Mutating a nanobody against a DUF2513 domain-containing protein

The target, a DUF2513 domain-containing protein from Burkholderiales (possibly one domain of it): MKRDWDTIRSVLEEIEGLGEQQFQGAQYSYGQDTPPDETERVRHLLLLRDAGFIQGVRFDSLGGPGIASPELTWEGHELLDIIRSKTVWTKVKSMAKDKGLELSLDAVKALGKVALDQVIGGIA

The starting nanobody, numbered sequentially rather than by an antibody scheme: QVQLVESGGGLVQAGGSLRLSCTASGYIDKFDELAWYRQAPGKERELVAAILRDGTTEYADSVKGRFTISRDNTKNTVSLQMDSLKPEDTAVYYCNAMKKVPGRSFGIGFWGQGTQVTVSS

Backbone model:
Amino acid sequence: MKRDWDTIRSVLEEIEGLGEQQFQGAQYSYGQDTPPDETERVRHLLLLRDAGFIQGVRFDSLGGPGIASPELTWEGHELLDIIRSKTVWTKVKSMAKDKGLELSLDAVKALGKVALDQVIGGIA
Amino acid sequence: QVQLVESGGGLVQAGGSLRLSCTASGYIDKFDELAWYRQAPGKERELVAAILRDGTTEYADSVKGRFTISRDNTKNTVSLQMDSLKPEDTAVYYCNAMKKVPGRSFGIGFWGQGTQVTVSS
């Protein structure tokens, strides 16, 4: 599966919204009648859980793996802050392009901290 | 909000049988999937058996021929008959009821608190 950063942002925002609304009973999985884009959303959810940005109960369902009661971790909130800020995200992409780096989760996290410090320092 | 309460767990010798029952606080005929999952220490929660709204059943390969899932919409229960139990079946067993949101990977699911099944050799 190839990472899609627009999907990652959308997924993290959705999970943030569940927590803000104190929504109970969220369960994400897929089956044979699930549209391909929705299947990719679950695959991104699981990627983010495995990487420590989302916590939740992983389960193996009929159609494949799923996650119940997902919540953002501290790292998940920090990642979302990086990628939803146009200023910070633009700097991260520019820095990665200049260095010839792929935008892995680790790279975005590391470059995001540098980009955020530059934005804050530039304000000063 | 639907509450699910599991019962029927316990200690049993290998080769023995147990029947798990899960009672819901609301009507179960509205759910798209009713299932039993289990979780052994250090492992992910895995499907044991599922029964769909249309009556279709699915089983994990490890339990086929030994376990039978059934539902009773009148009593709002889903049950798991477990025969020929093995030590490998030792786990916490969870009841799950899920309603899909059409066109989404998202659904509204409820889990019981779990019931311990221990199979001694």

All structures and outcomes here come from computed predictions, not from measurements of binding.

1. Q: What does N96->F/M98->L, in the binder's CDR3 loop, do to the starting design?

A: It is predicted to be harmless but no better, so the start remains the baseline. Binder N96 hydrogen-bonds to target Q27, which binder M98 only grazes. Both replacements rest against target F59, and the leucine also meets target Q27. This new packing may be offset by the loss of the hydrogen bond and of some framework contacts.

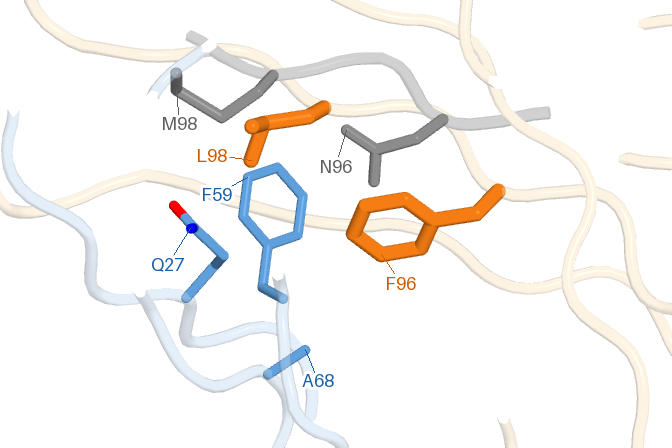
Binder N96->F/M98->L beside target Q27, F59 and A68, with old side chains gray, new ones orange and target residues blue. Each close-up shows one of several predicted models, with close polar atoms joined by dashes; the description keeps to bonds found in a majority of the models.

2. Q: How does the binder fare with N96->L/G109->N, both in CDR3?

A: Predicted affinity falls sharply, and the baseline stays. Originally, binder N96 hydrogen-bonds to target Q27, and binder G109 pairs its backbone with that of target G25. The mutant cannot be placed reliably on the target, so there are no new contacts to explain the fall.

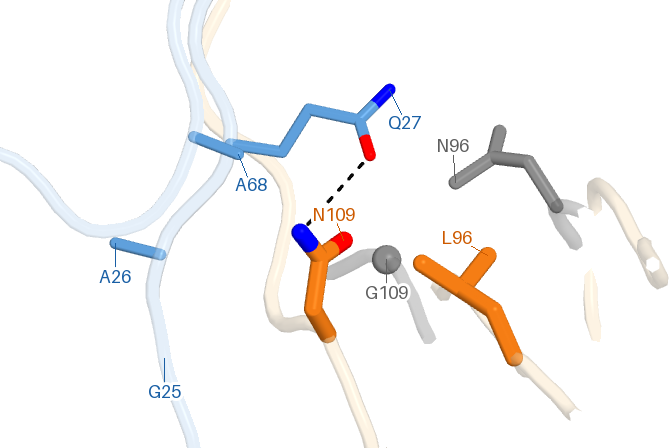
Binder N96->L/G109->N with target G25, A26, Q27 and A68.

3. Q: What if two CDR3 glycines gain side chains, in G103->Q/G109->L?

A: This is expected to hurt, and is not kept. Binder position 103 only brushes target P35 and E38 either way. Binder L109 keeps the backbone bond to target G25 and presses against target G25, A26 and Q27, but the nanobody shifts and its framework contacts rearrange. The leucine may need more room than the original pose offers.

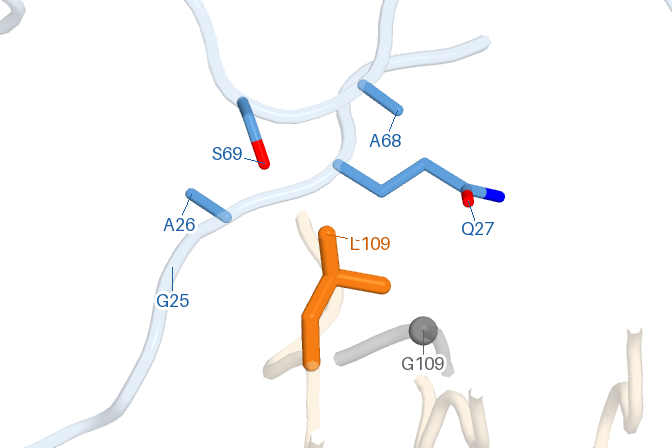
Binder G109->L next to target G25, A26, Q27, A68 and S69.

4. Q: What comes of F106->Y/G109->S in CDR3?

A: The pair is predicted to be very harmful, so the baseline stands. Binder F106 lies against target F23, A26 and Y28, whereas tyrosine trades F23 for target L18. Binder S109 adds a hydrogen bond to target Q27, while some packing elsewhere disappears. The tyrosine hydroxyl may suit this hydrophobic patch poorly, though the round does not separate the mutations.

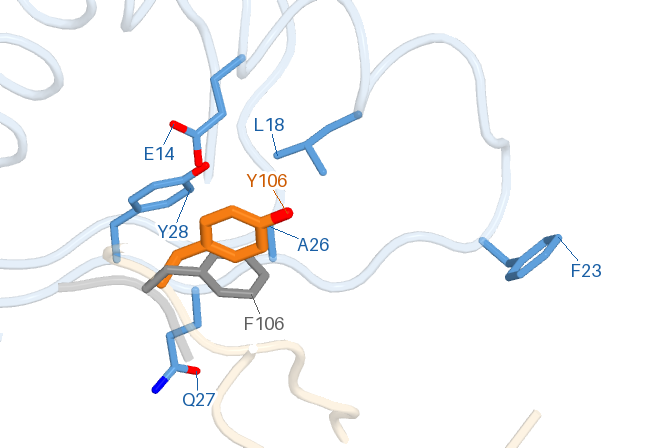
Binder F106->Y among target L18, F23, A26 and Y28.

5. Q: Where does K99->D/S105->A, also in CDR3, leave the design?

A: Predicted affinity rises, and this becomes the baseline. Binder A105 gives up the serine's side-chain hydrogen bond to target E38 but keeps the backbone bonds to target S29 and E38, suggesting that the hydroxyl is dispensable. Binder position 99 reverses its charge with no stable target contact before or after. The contacts do not explain the gain.

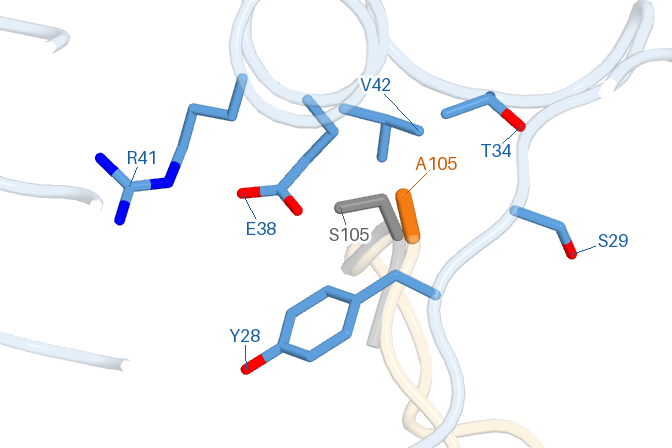
Binder S105->A near target S29, T34, E38 and V42.

6. Q: What is the effect of N96->K/G107->L in CDR3?

A: It is expected to hurt badly, and is dropped. Binder K96 still hydrogen-bonds to target Q27, and binder L107 keeps the glycine's backbone bond to that residue while leaning on it and on target Y28. However, binder M98 loses its packing on target Q27, and binder W111 its hydrogen bond there. Crowding around the glutamine is a plausible cause.

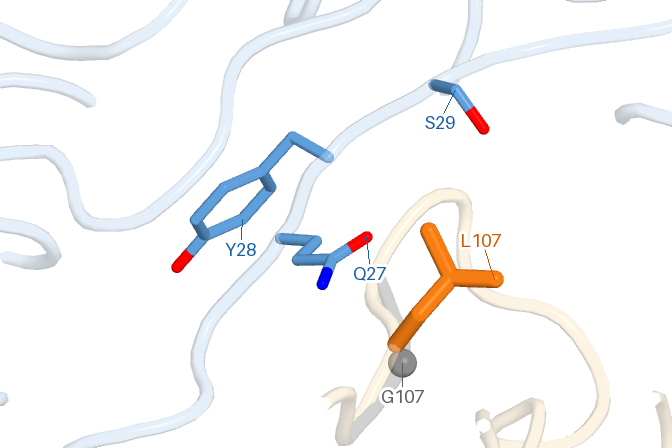
Binder G107->L alongside target Q27, Y28 and S29.

7. Q: How does R104->F/G109->S in CDR3 compare with the baseline?

A: Predicted affinity holds about level, so the baseline is unchanged. Binder R104 forms salt bridges with target E14 and E38, whereas phenylalanine hardly reaches the target. Binder S109 gains a hydrogen bond to target Q27 as binder N96 and W111 lose theirs, and binder K100 gains one to target S29. Gains may balance losses. Serine's tolerance here also casts suspicion on the tyrosine in round 4.

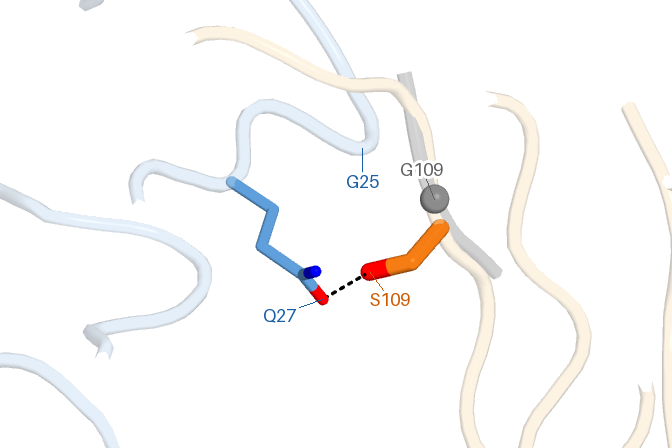
Binder G109->S with target G25 and Q27.

8. Q: What happens with R104->N/G107->T in the same loop?

A: The pair is predicted to be harmless, with no gain to carry forward. Binder N104 lacks the arginine's salt bridges, and binder N96 loses its hydrogen bond to target Q27. Binder T107 preserves the backbone pairing with target Q27, which may matter more to this baseline than the salt bridges do.

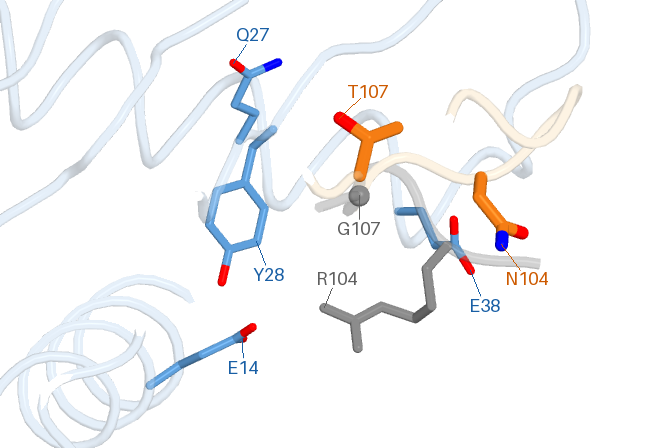
Binder R104->N/G107->T near target E14, Q27, Y28 and E38.

9. Q: What does K30->S/M98->L, spanning CDR1 and CDR3, bring?

A: It is predicted to be helpful, and both mutations join the baseline. Binder position 30 has no lasting target contact in either form. Binder L98 sits against target Q27, as the methionine does, and binder W111 now packs there too. The branched leucine may fit more snugly, but it brings no net gain with its round 1 partner, so the credit remains uncertain.

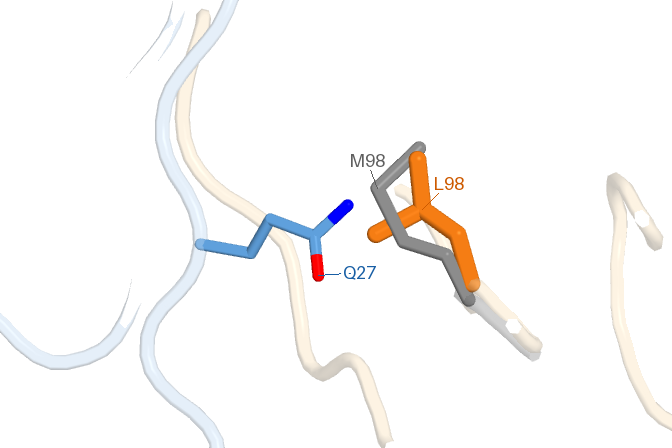
Binder M98->L beside target Q27.

10. Q: How does the design respond to L98->N/G109->I in CDR3?

A: Predicted affinity falls steeply, and neither mutation is kept. Binder N98 adds a hydrogen bond to target Q27, and binder I109 adds packing against target G25, A26, Q27 and F59. Yet the pose moves, parting binder E44 from target R58 and breaking the backbone bond between binder R45 and target D60. As in round 3, bulk at 109 may displace the framework.

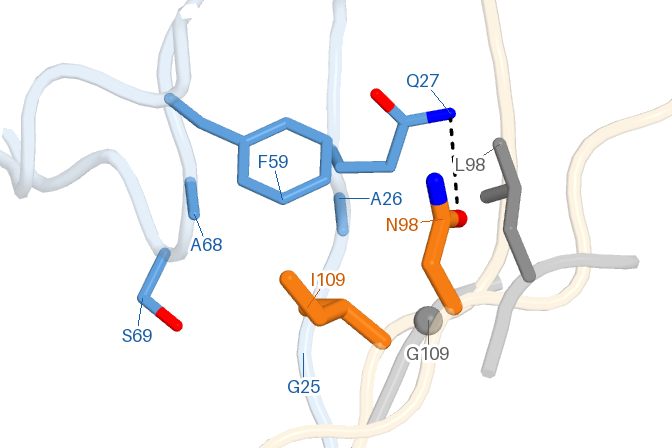
Binder L98->N/G109->I with target G25, A26, Q27 and F59.

11. Q: What follows from T57->L/V101->E, in CDR2 and CDR3?

A: The pair is expected to help, and it enters the baseline. Neither position touches the target consistently, before or after. Elsewhere, binder I108 gains contact with target G25, while binder R104 loses both its salt bridge to target E14 and its closeness to the like-charged target R41. A small loop adjustment could contribute, but no direct contact explains the result.

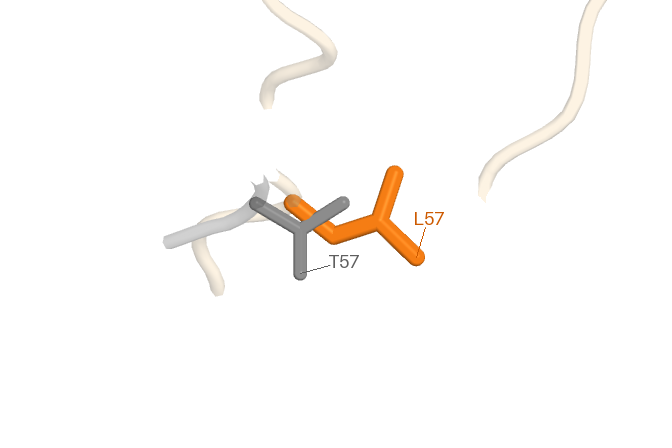
Binder T57->L, with no target residue near enough to draw.

12. Q: What about A105->N/I108->H in CDR3?

A: This is predicted to be harmful, leaving the baseline in place. Binder A105 binds through its backbone, whereas asparagine adds hydrogen bonds to target G31, T34 and E38 and packs widely around them. Binder H108 keeps the isoleucine's contact with target F23 but not with target G25. Burying polar groups strips them of water, a cost the new bonds may not repay.

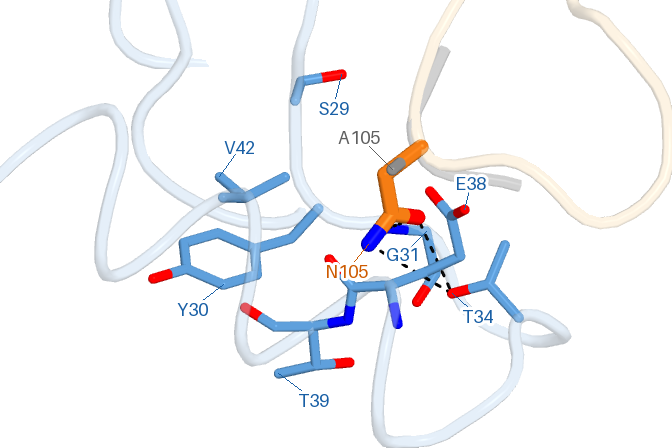
Binder A105->N among target S29, Y30, G31, T34, E38 and V42.

13. Q: What does L98->V/G109->L do in CDR3?

A: It is expected to hurt a great deal, and is set aside. Binder V98 touches target Q27 as the leucine does, while binder L109 adds contacts with target G25, A26, Q27 and A68. The nanobody shifts again, taking its Y37 and R45 off target F59 and its E44 off target R58. This strengthens the inference that position 109 has little room.

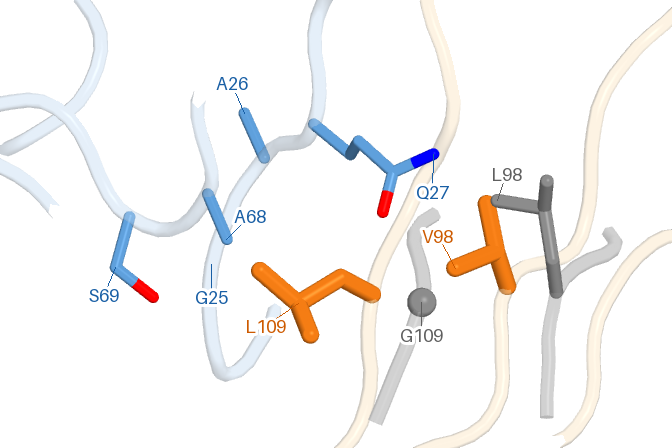
Binder L98->V/G109->L beside target G25, A26, Q27 and A68.

14. Q: How do two CDR3 tyrosines, N96->Y/L98->Y, affect the design?

A: Predicted affinity falls far below the baseline, which is retained. Binder Y96 still hydrogen-bonds to target Q27, and binder Y98 still packs against it. The losses lie in the framework, where binder R45, L47 and W111 leave target V57, S61 and A68, respectively. Two large rings so close together may keep that surface from settling.

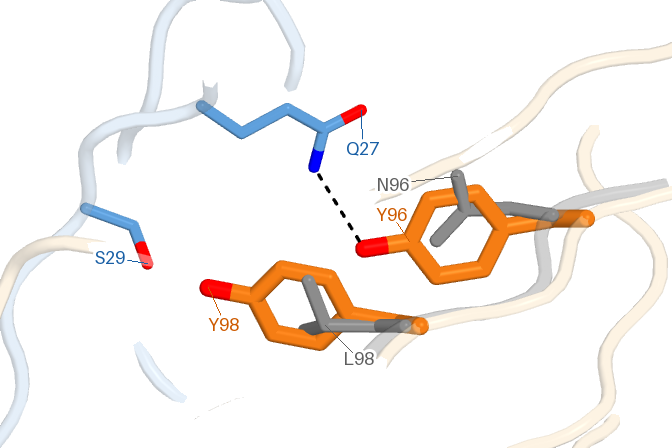
Binder N96->Y/L98->Y with target Q27 and S29.

15. Q: What is the result of R104->K/G107->S in CDR3?

A: The pair is predicted to be harmful and is not adopted. Binder K104 keeps a positive charge but loses the salt bridge to target E38, and binder S107 retains the backbone bond to target Q27. Binder L47 and I108 slip off target S61 and G25. Since other mutations at both positions are tolerated in round 8, on an earlier baseline, the cause is unclear.

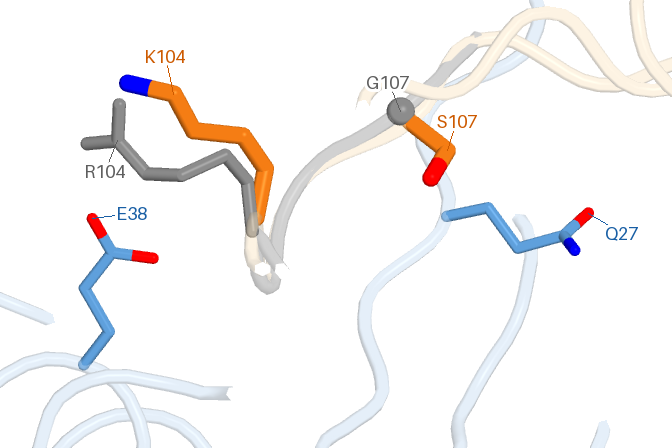
Binder R104->K/G107->S near target Q27 and E38.

16. Q: How does E58->M/I108->K, in CDR2 and CDR3, turn out?

A: Predicted affinity is about the same, and the baseline stays. Binder M58 rests on target L62 as the glutamate does, and binder K108 keeps the isoleucine's contacts with target F23 and G25. The carbon portions of these side chains probably supply the packing, whether or not their tips are charged.

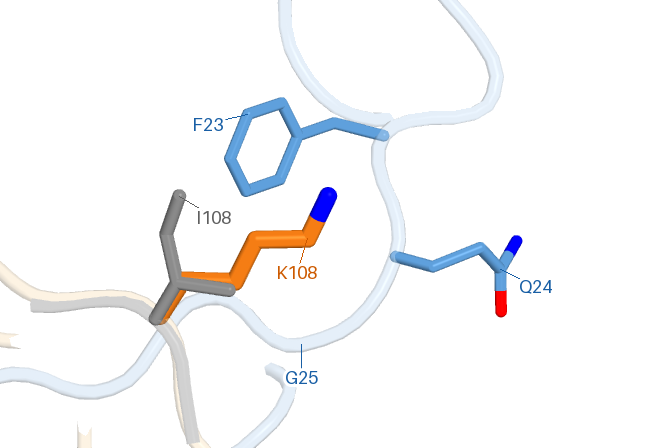
Binder I108->K next to target F23, Q24 and G25.

17. Q: What happens when CDR3 carries A105->G/G109->D?

A: This is predicted to be severely harmful, and is discarded. Both positions keep their backbone bonds, and binder D109 now touches target Q27. However, binder F106 and I108 both lose target F23, and binder L47 loses target S61. Glycine may loosen the loop, or aspartate may bring charge into a cramped site.

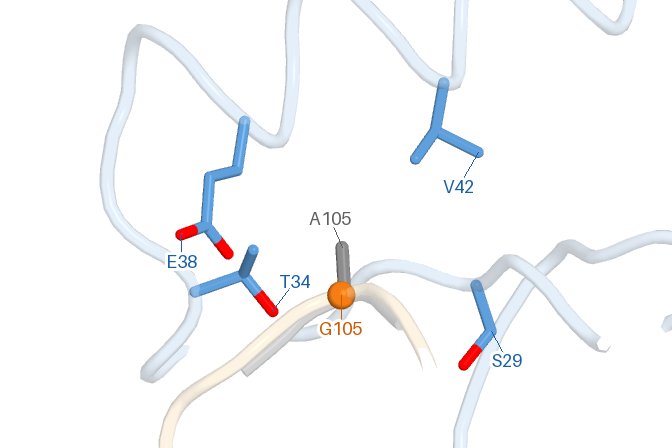
Binder A105->G with target S29, T34, E38 and V42.

18. Q: What do the neighbouring CDR3 mutations A105->H/F106->L do?

A: They are expected to hurt, so the baseline holds. Binder H105 adds packing on target Y28, E38 and V42 and a side-chain hydrogen bond to that glutamate. Binder L106 keeps target A26 and Y28 but no longer reaches target F23, and binder I108 loses target G25. Either the missing phenyl ring or the bulk at 105 could be responsible.

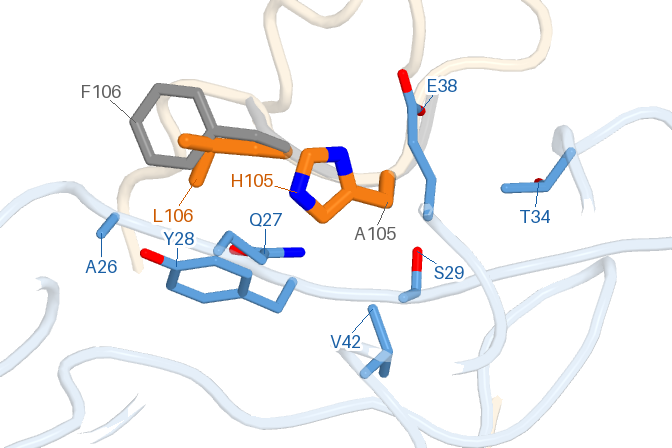
Binder A105->H/F106->L among target A26, Y28, E38 and V42.

The best design overall comes from round 11. It carries K30->S/T57->L/M98->L/K99->D/V101->E/S105->A, its interface is modelled with confidence, and its predicted affinity is far above that of the start.

Its sequence: QVQLVESGGGLVQAGGSLRLSCTASGYIDSFDELAWYRQAPGKERELVAAILRDGTLEYADSVKGRFTISRDNTKNTVSLQMDSLKPEDTAVYYCNALDKEPGRAFGIGFWGQGTQVTVSS

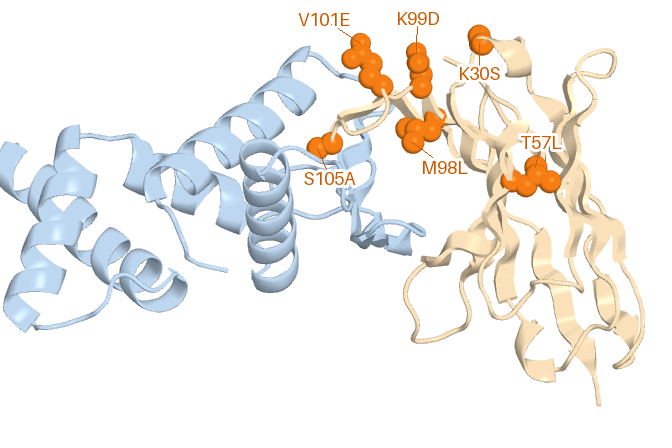
The whole final complex, with the target pale blue, the binder pale orange and side chains that differ from the start as orange spheres.

What does this target want from a binder? The predictions favor a CDR3 that lies backbone to backbone along the target, with binder A105, G107 and G109 bonded to target S29, Q27 and G25. Small side chains appear to suit these positions. Alanine is favored at 105, while designs with glycine, asparagine or histidine do worse. Glycine is the safest choice at 107 and 109, although threonine at 107 and serine at 109 are each tolerated in one pairing.

Between them, binder F106 and I108 cover the patch around target F23. The predictions favor keeping the phenylalanine, while 108 also accepts lysine. Around target Q27 they favor binder N96 as a hydrogen-bond partner, a medium-sized hydrophobic residue such as L98, and the ring of W111. The salt bridge from binder R104 to target E38 seems less essential.

The framework carries the other part of the interface, with binder Y37, E44, R45 and L47 lying along target V57 to L62. The predictions argue against mutations that accompany its disturbance, especially leucine or isoleucine at binder 109 and paired tyrosines at 96 and 98. Designs with asparagine or aspartate at 109, or leucine or lysine at 96, also fare much worse. Because the mutations come in pairs, each single-residue preference is an inference, but overall the predictions favor keeping loop and framework seated together over adding contacts at one spot.